# Reading the interface of a hemin receptor minibinder

The target, a hemin receptor from Pyruvatibacter mobilis: MTPEQVDVVRSSFEVVADRADDAARHFYKKLFSIAPEVRPMFTSDMKAQGRMFVSMLSNVVDRLDRPEEIAPLLEGLAIRHRDYGVRPEHYGPVGAALLYAIAYVHQDEFNREIRGAWVEAFSLLANGMIESAENQVFSSTAAE

The starting binder: SEAEKKELKAMQKEYLDDYMEYLKKNTGLSDKELEAVKSLMEDIAKSQEKIFEETGVSPEEMMKILDNSLIPLMMAFS

In silico complex, binder last:
């Protein structure tokens, strides 16, 4: 990502954070539409759940210029959940639901620059996870 | 309540300690990478405390919400 794209994502997230309850509601509504099999996992207060997710996203956005601080967490989660290993294309259900929610809260201000910056952020972190997974496989094989 | 806030902090510490021990045993992550995970999880814990105070959701439910937020985060960036 360019520094300009990082700035675009951070500015875009300010809008999301200002409308966090709306963003979260549309995110989960879209997620459950695309991937209904995950709905039973969410038995808690959906307002708190939504605020927690937007807050976690804030921590990710704060580190977009340092993706090496994020990728190890995602790698650790992926290793713990390997049994769910079939991976969607570019925009898995969660990524698509997130872009939908961002577009919703931006309304008329949502444009190709904002969308493109978020897509680059998704790609950056996904590439970091793929590289970490390849290193784990090679390290395990070498240790044998 | 203050009692629930103390309970939440204890659950957060246990969760973090268990996750860090899991990572040390099951990954090739460097000390620098492990420190980055710890720092990020501590920032997430601070966010969780704020949401607990705003919503009054029980400490046990807040930890379940944490798990249910980490999985979609992983899926979004994979």
């Amino acid at each position: 990502m360019t520094p300009e794209q990082v700035d675009v994502v951070r500015s875009s997230f300010e809008v999301v954070a200002d409308r966090a309850d709306d963003a979260a509601r549309h995110f989960y509504k879209k997620l459950f539409s695309i991937a209904p099999e995950v709905r039973p996992m969410f038995t808690s207060d959906m307002k708190a759940q939504g605020r927690m997710f937007v807050s976690m996203l804030s921590n990710v956005v704060d580190r977009l210029d340092r993706p090496e601080e994020i990728a190890p967490l995602l790698e650790g989660l992926a290793i713990r959940h390997r049994d769910y290993g079939v991976r969607p294309e570019h925009y898995g259900p969660v990524g698509a639901a997130l872009l939908y929610a961002i577009a919703y809260v931006h309304q008329d201000e949502f444009n190709r620059e904002i969308r493109g910056a978020w897509v680059e952020a998704f790609s950056l972190l996904a590439n970091g996870m793929i590289e970490s997974a390849e290193n784990q496989v090679f390290s395990s094989t070498a240790a044998e | 309540s203050e009692a629930e806030k103390k309970e939440l902090k204890a659950m957060q510490k246990e969760y973090l300690d268990d996750y860090m021990e899991y990572l040390k045993k099951n990954t090739g992550l460097s000390d620098k990478e492990l420190e980055a995970v710890k720092s990020l999880m501590e920032d997430i814990a601070k966010s969780q405390e704020k949401i607990f105070e705003e919503t009054g959701v029980s400490p046990e439910e807040m930890m379940k919400i944490l798990d249910n937020s980490l999985i979609p985060l992983m899926m979004a960036f994979s």

The site is largely helical, with hydrophobic target residues such as F42, F53, M56 and L74 alongside the charged R51, R63 and R80. The binder's third helix reaches furthest in, flanked by its other two. Every structure and binding outcome here is a computed prediction, and none is an experimental measurement.

Mutated positions always belong to the binder. Each design is built on, and compared with, the incumbent, the best design so far.

## Design 1

Problem: The binder's V57 grazes target D45 and A48, while its I71 meets target M41 and H81. What follows from V to L at position 57 and I to W at position 71?

Solution: The pair is predicted to be advantageous and becomes the incumbent. L57 settles against target D45, and W71 adds target V38 and F42. The broad indole plausibly fills spare room, though either mutation could be responsible.

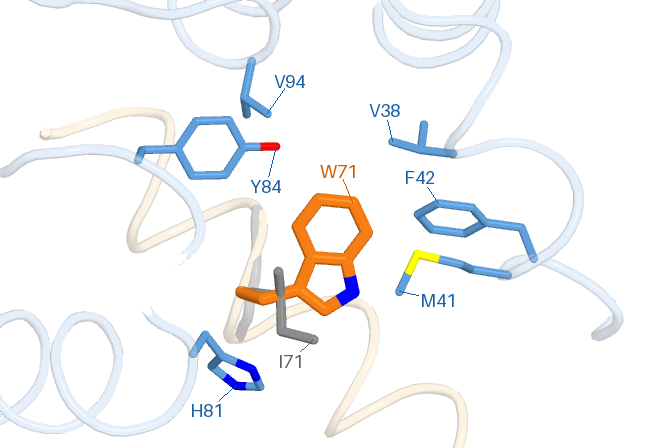
I to W at position 71 near target V38, M41, F42 and H81, with the old side chain gray, the new orange and the target blue. The close-ups each come from a single predicted structure, whose polar contacts are dashed; the text goes by what most predictions agree on, which may be fewer bonds.

## Design 2

Problem: The binder's Y19 hydrogen-bonds to the backbone of target L73 and L77 and touches G76 and R80. Its D43 forms a salt bridge with target R63. How do Y to H at position 19 and D to E at position 43 fare?

Solution: They come out far behind in the prediction. H19 retains only target L73, and E43 loses the salt bridge. Either loss could matter.

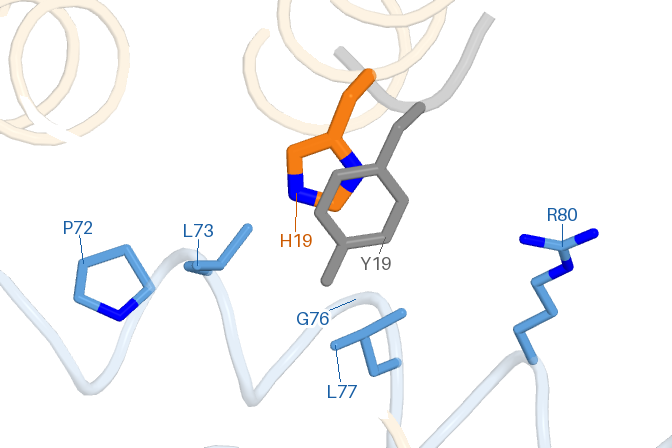
Y to H at position 19, with target L73, G76, L77 and R80.

## Design 3

Problem: The binder's Y19 lies along target L73 to R80, and its A76 touches target V94. What about Y to E at position 19 with A to L at position 76?

Solution: This design is predicted to bind more weakly. E19 trades the tyrosine's contacts for a salt bridge to target R80. L76 reaches target F122, but binder F77 loses target L57 and V60, suggesting crowding.

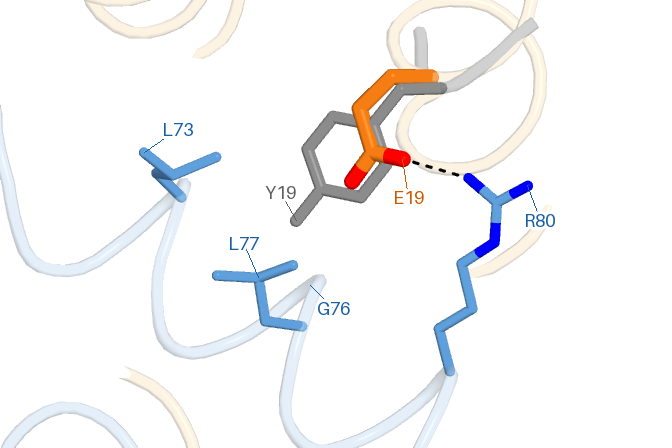
Y to E at position 19, with target L73, L77 and R80.

## Design 4

Problem: The binder's L23 touches target G76. Its N68 meets target F42 and hydrogen-bonds to the backbone of target M41. What do L to M at position 23 and N to G at position 68 do?

Solution: They are predicted to be severely damaging, and no reliable bound arrangement emerges. Glycine removes a hydrogen-bonding side chain and may loosen the helix, but its share of the blame is unknown.

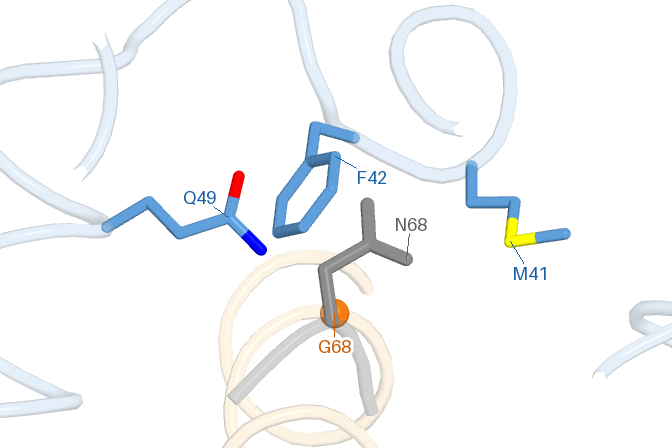
N to G at position 68, with target M41, F42 and Q49.

## Design 5

Problem: The binder's L66 brushes target M52 and M56, and its F77 sits among target L57, V60, L74, F122 and L125. Where do L to M at position 66 and F to I at position 77 lead?

Solution: Predicted binding is much weaker. M66 lies closer against both methionines, while I77 gains target M129 but loses L57 and V60. A short, branched side chain may not span the ring's pocket.

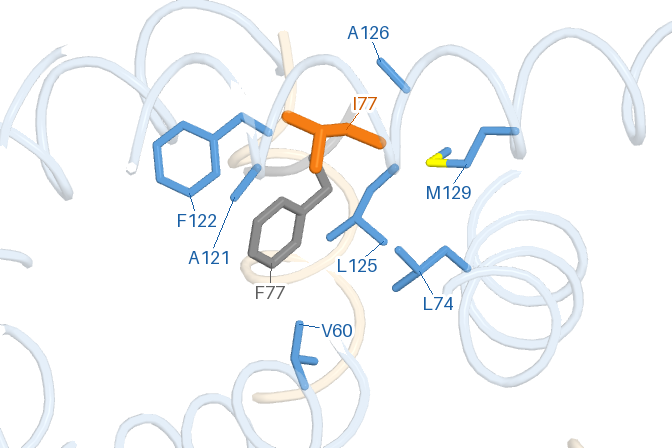
F to I at position 77, with target V60, L74, F122 and M129.

## Design 6

Problem: The binder's P72 rests against target F42 and F53. What happens with P to L at position 72?

Solution: This mutation comes out ahead in the prediction and joins the incumbent. L72 also reaches target F27, Y28 and V94, and binder N68 gains a hydrogen bond to target Q49. Deeper reach probably helps, as may restoring the backbone NH that proline lacks.

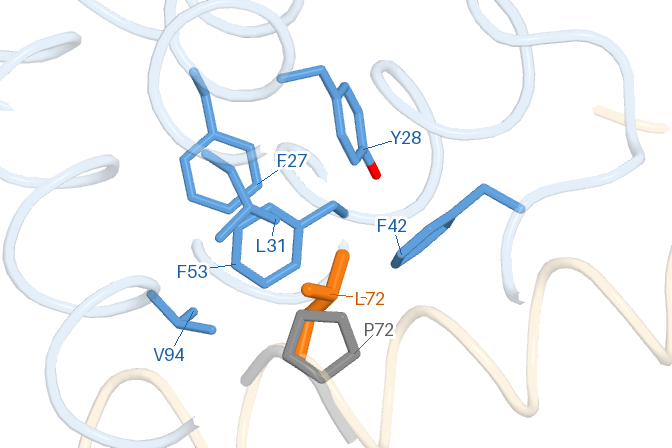
P to L at position 72, with target F27, Y28, F42, F53 and V94.

## Design 7

Problem: The binder's L40 contacts target N59, R63 and L73, and its F77 occupies the pocket by target F122. How do L to V at position 40 and F to A at position 77 compare?

Solution: The pair is predicted to be damaging. V40 exchanges target N59 for I70, and A77 keeps only target L125. An underfilled pocket is a likely contributor.

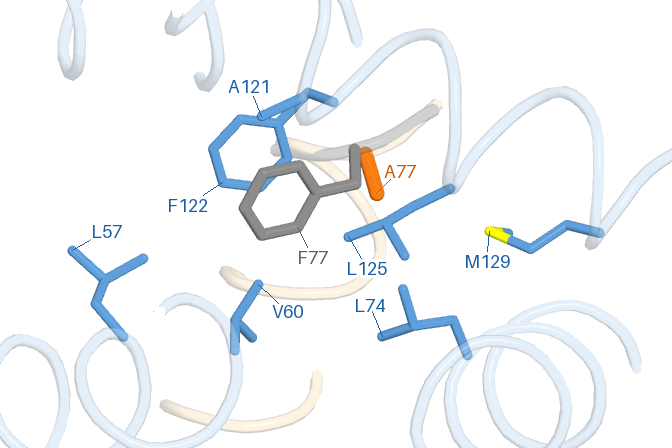
F to A at position 77, with target L57, V60, F122 and L125.

## Design 8

Problem: The binder's Y19 bonds to the backbone of target L73 and L77, and its L29 touches target P72. What comes of Y to E at position 19 with L to K at position 29?

Solution: The mutations are predicted to be tolerated, and the incumbent stays. E19 pairs with target R80, as binder D67 lets go of it. K29 gains a salt bridge to target E75 and a hydrogen bond to S132. These may offset the missing tyrosine, or design 3 may have suffered mainly from its leucine.

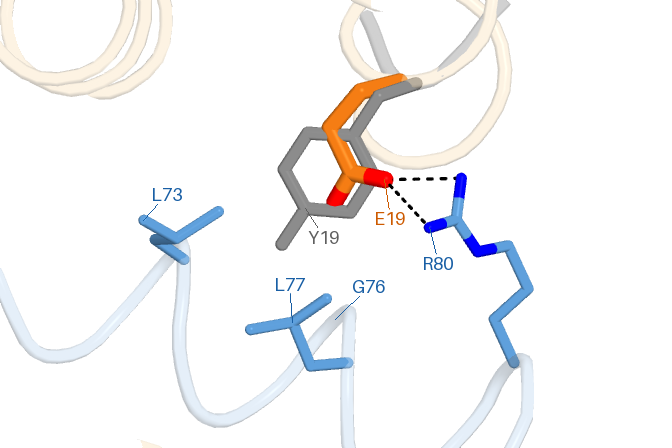
Y to E at position 19, with target L73, G76, L77 and R80.

## Design 9

Problem: The binder's S69 hydrogen-bonds to target Q49, and its M75 contacts target V86, H90, Y91 and V94. What about S to N at position 69 and M to L at position 75?

Solution: The prediction hardly moves, leaving the incumbent in place. N69 still bonds to target Q49 and adds F53. L75 swaps target V86 and H90 for M41. Each seems to preserve the chemistry its site needs.

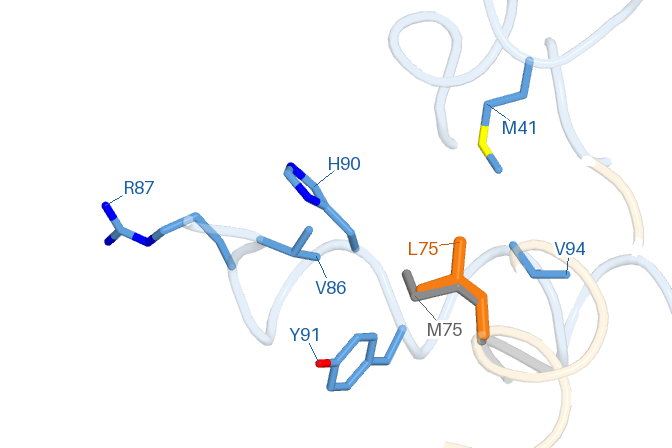
M to L at position 75, with target M41, V86, H90, Y91 and V94.

## Design 10

Problem: The binder's L40 touches target N59, R63 and L73, and its D43 pairs with that arginine. How do L to Q at position 40 and D to E at position 43 fare?

Solution: This design is predicted to bind far more weakly. Q40 loses target N59 but hydrogen-bonds to the backbone of target E69. E43 keeps the salt bridge, so charge pairing alone seems insufficient. Side-chain length or lost hydrophobic cover may matter.

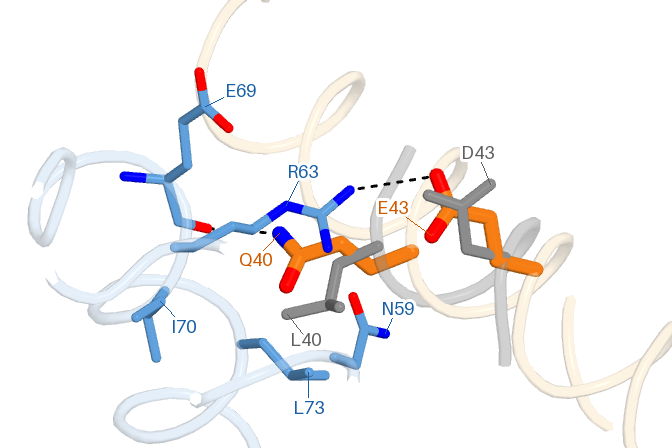
L to Q at position 40 and D to E at position 43, with target N59, R63, E69 and L73.

## Design 11

Problem: The binder's A36 leans on target E69. What does A to G at position 36 do?

Solution: It is predicted to be tolerated, without replacing the incumbent. G36 only skims target E69, so the methyl group probably contributes little.

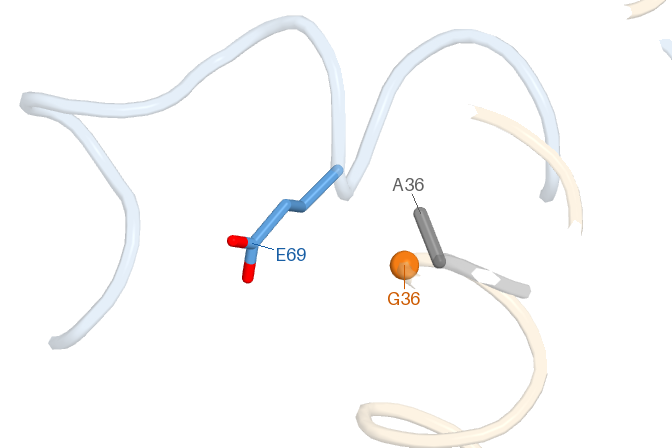
A to G at position 36, with target E69.

## Design 12

Problem: The binder's E33 lies against target P72, and its D43 pairs with target R63. What follows from E to R at position 33 and D to F at position 43?

Solution: The design falls far behind in the prediction. R33 still touches target P72, but F43 cannot form a salt bridge, and nearby contacts with target M56, N59 and E69 lapse. Losing the aspartate is a plausible cause.

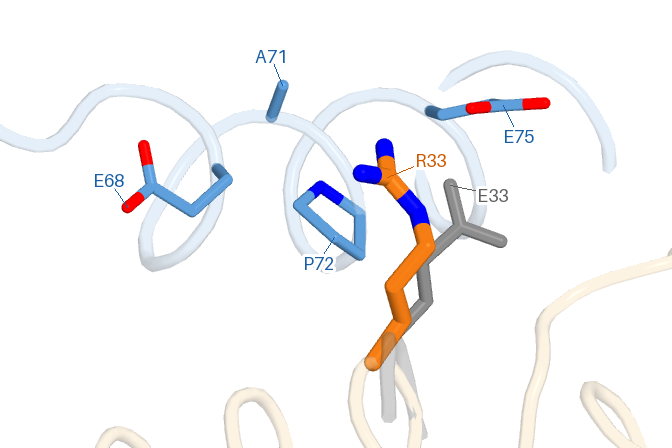
E to R at position 33, with target E68, P72 and E75.

## Design 13

Problem: The binder's I51 contacts target R51 and M52, and its terminal S78 meets target Y91 and M129. What about I to V at position 51 with S to G at position 78?

Solution: Predicted binding is about unchanged, so the incumbent remains. V51 keeps both partners, while G78 makes only glancing contact. Neither position appears to need its extra bulk.

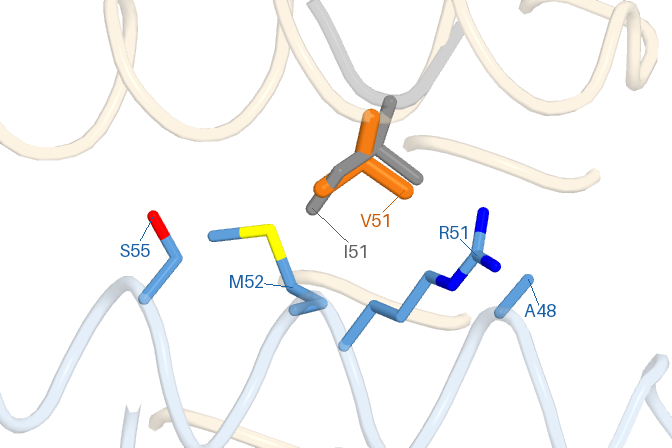
I to V at position 51, with target R51 and M52.

## Design 14

Problem: The binder's E33 touches target P72, and its D67 forms a salt bridge with target R80. Where do E to M at position 33 and D to R at position 67 lead?

Solution: They come out behind in the prediction. M33 stays against target P72, whereas R67 finds no lasting partner. Placing a positive charge near target R80 may be the cost.

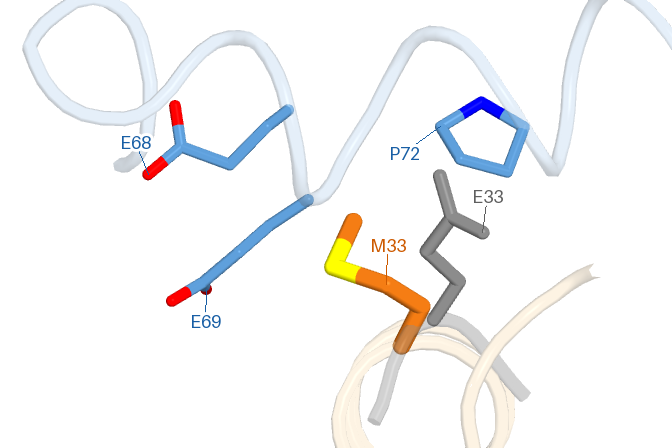
E to M at position 33, with target E68, E69 and P72.

## Design 15

Problem: The binder's V37 meets target P72 and L73, and the binder's own L73 nestles among target M56, V60 and L74. What happens with V to F at position 37 and L to R at position 73?

Solution: The pair is predicted to be heavily damaging, with no trustworthy placement of the binder. Burying a charge among hydrophobic residues is a likely problem, though the larger ring could also clash.

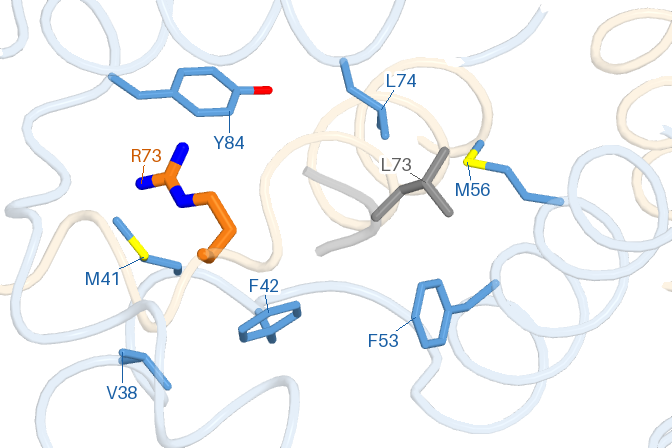
L to R at position 73, overlaid on the incumbent's pose, with target F53, M56 and L74.

## Design 16

Problem: The binder's N26 grazes target I79 and Q136, and its L66 grazes target M52 and M56. How do N to L at position 26 and L to I at position 66 compare?

Solution: Weaker binding is predicted. L26 remains peripheral and I66 closes on both methionines, but binder N68 loses its bond to target Q49 and binder Y22 loses target I79. The contacts give no clear cause.

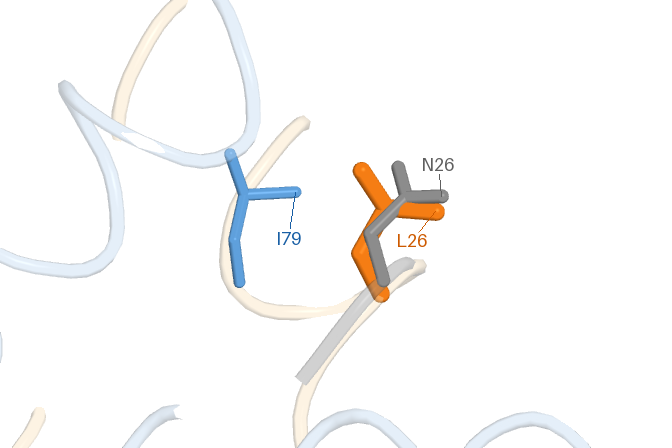
N to L at position 26, with target I79.

## Design 17

Problem: The binder's Y22 lies against target I79 and R80, and its L72 contacts target F27, Y28, F42, F53 and V94. What comes of Y to F at position 22 and L to N at position 72?

Solution: This design is predicted to bind more tightly and becomes the incumbent. F22 keeps the tyrosine's partners. N72 gives up target V94 but retains the aromatic neighbors and hydrogen-bonds to target Y28. That bond may repay burying an amide, although neither mutation is tested alone.

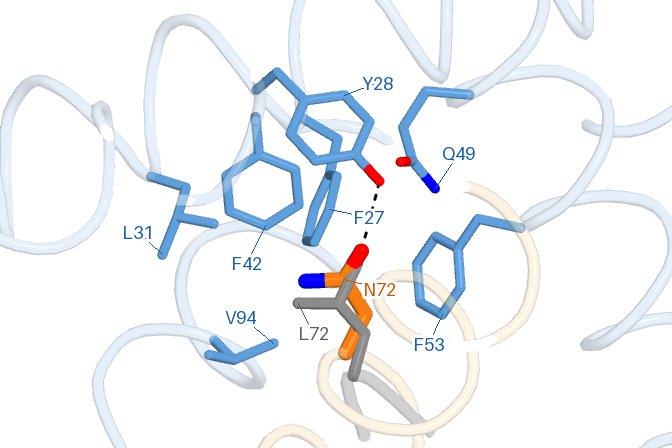
L to N at position 72, with target F27, Y28, F42 and F53.

## Design 18

Problem: The binder's E54 forms a salt bridge with target R51. What does E to D at position 54 do?

Solution: It is predicted to be tolerated, and the incumbent stands. The shorter D54 has no consistent target partner, suggesting that this bridge adds little.

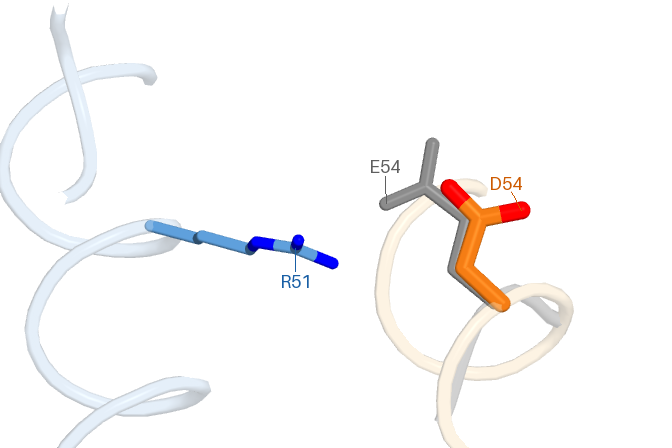
E to D at position 54, with target R51.

## The final design

The overall best is design 17: SEAEKKELKAMQKEYLDDYMEFLKKNTGLSDKELEAVKSLMEDIAKSQEKIFEETGLSPEEMMKILDNSLWNLMMAFS

It carries Y to F at position 22, V to L at position 57, I to W at position 71 and, by way of leucine, P to N at position 72. It comes out far ahead of the start in the prediction, with a confidently modelled interface.

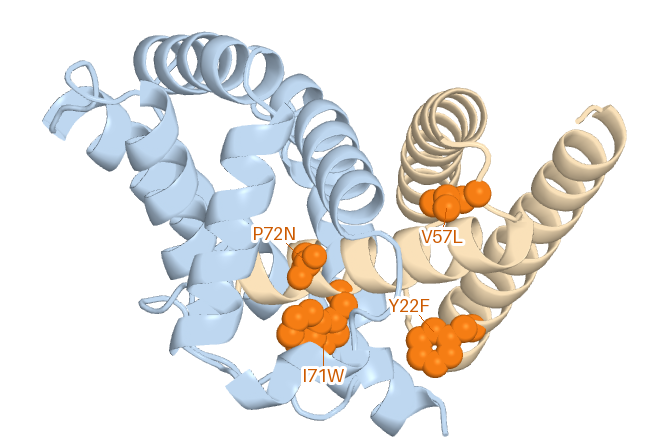
The final complex, with the target pale blue, the binder pale orange and side chains that differ from the start as orange spheres.

## What this target wants

The predictions favor a third helix that fills the target's hydrophobic interior: tryptophan at binder position 71, leucine at 73 and phenylalanine at 77. At 72, they favor leucine over proline, and the best design has an asparagine that reaches the same aromatic cluster and bonds to target Y28. Polar side chains at binder positions 68 and 69 engage target Q49 and the M41 backbone.

Around this core, the predictions favor keeping binder L40 and D43 beside target R63, and D67 beside target R80. Binder Y19 makes extensive contacts but can be replaced in one pairing. Positions 36, 51, 54 and 78 accept smaller residues.

Changes to avoid include charge at binder position 73, glycine at 68, a smaller residue at 77 and replacement of D43. Each appears only alongside another mutation, so these cautions are inferences.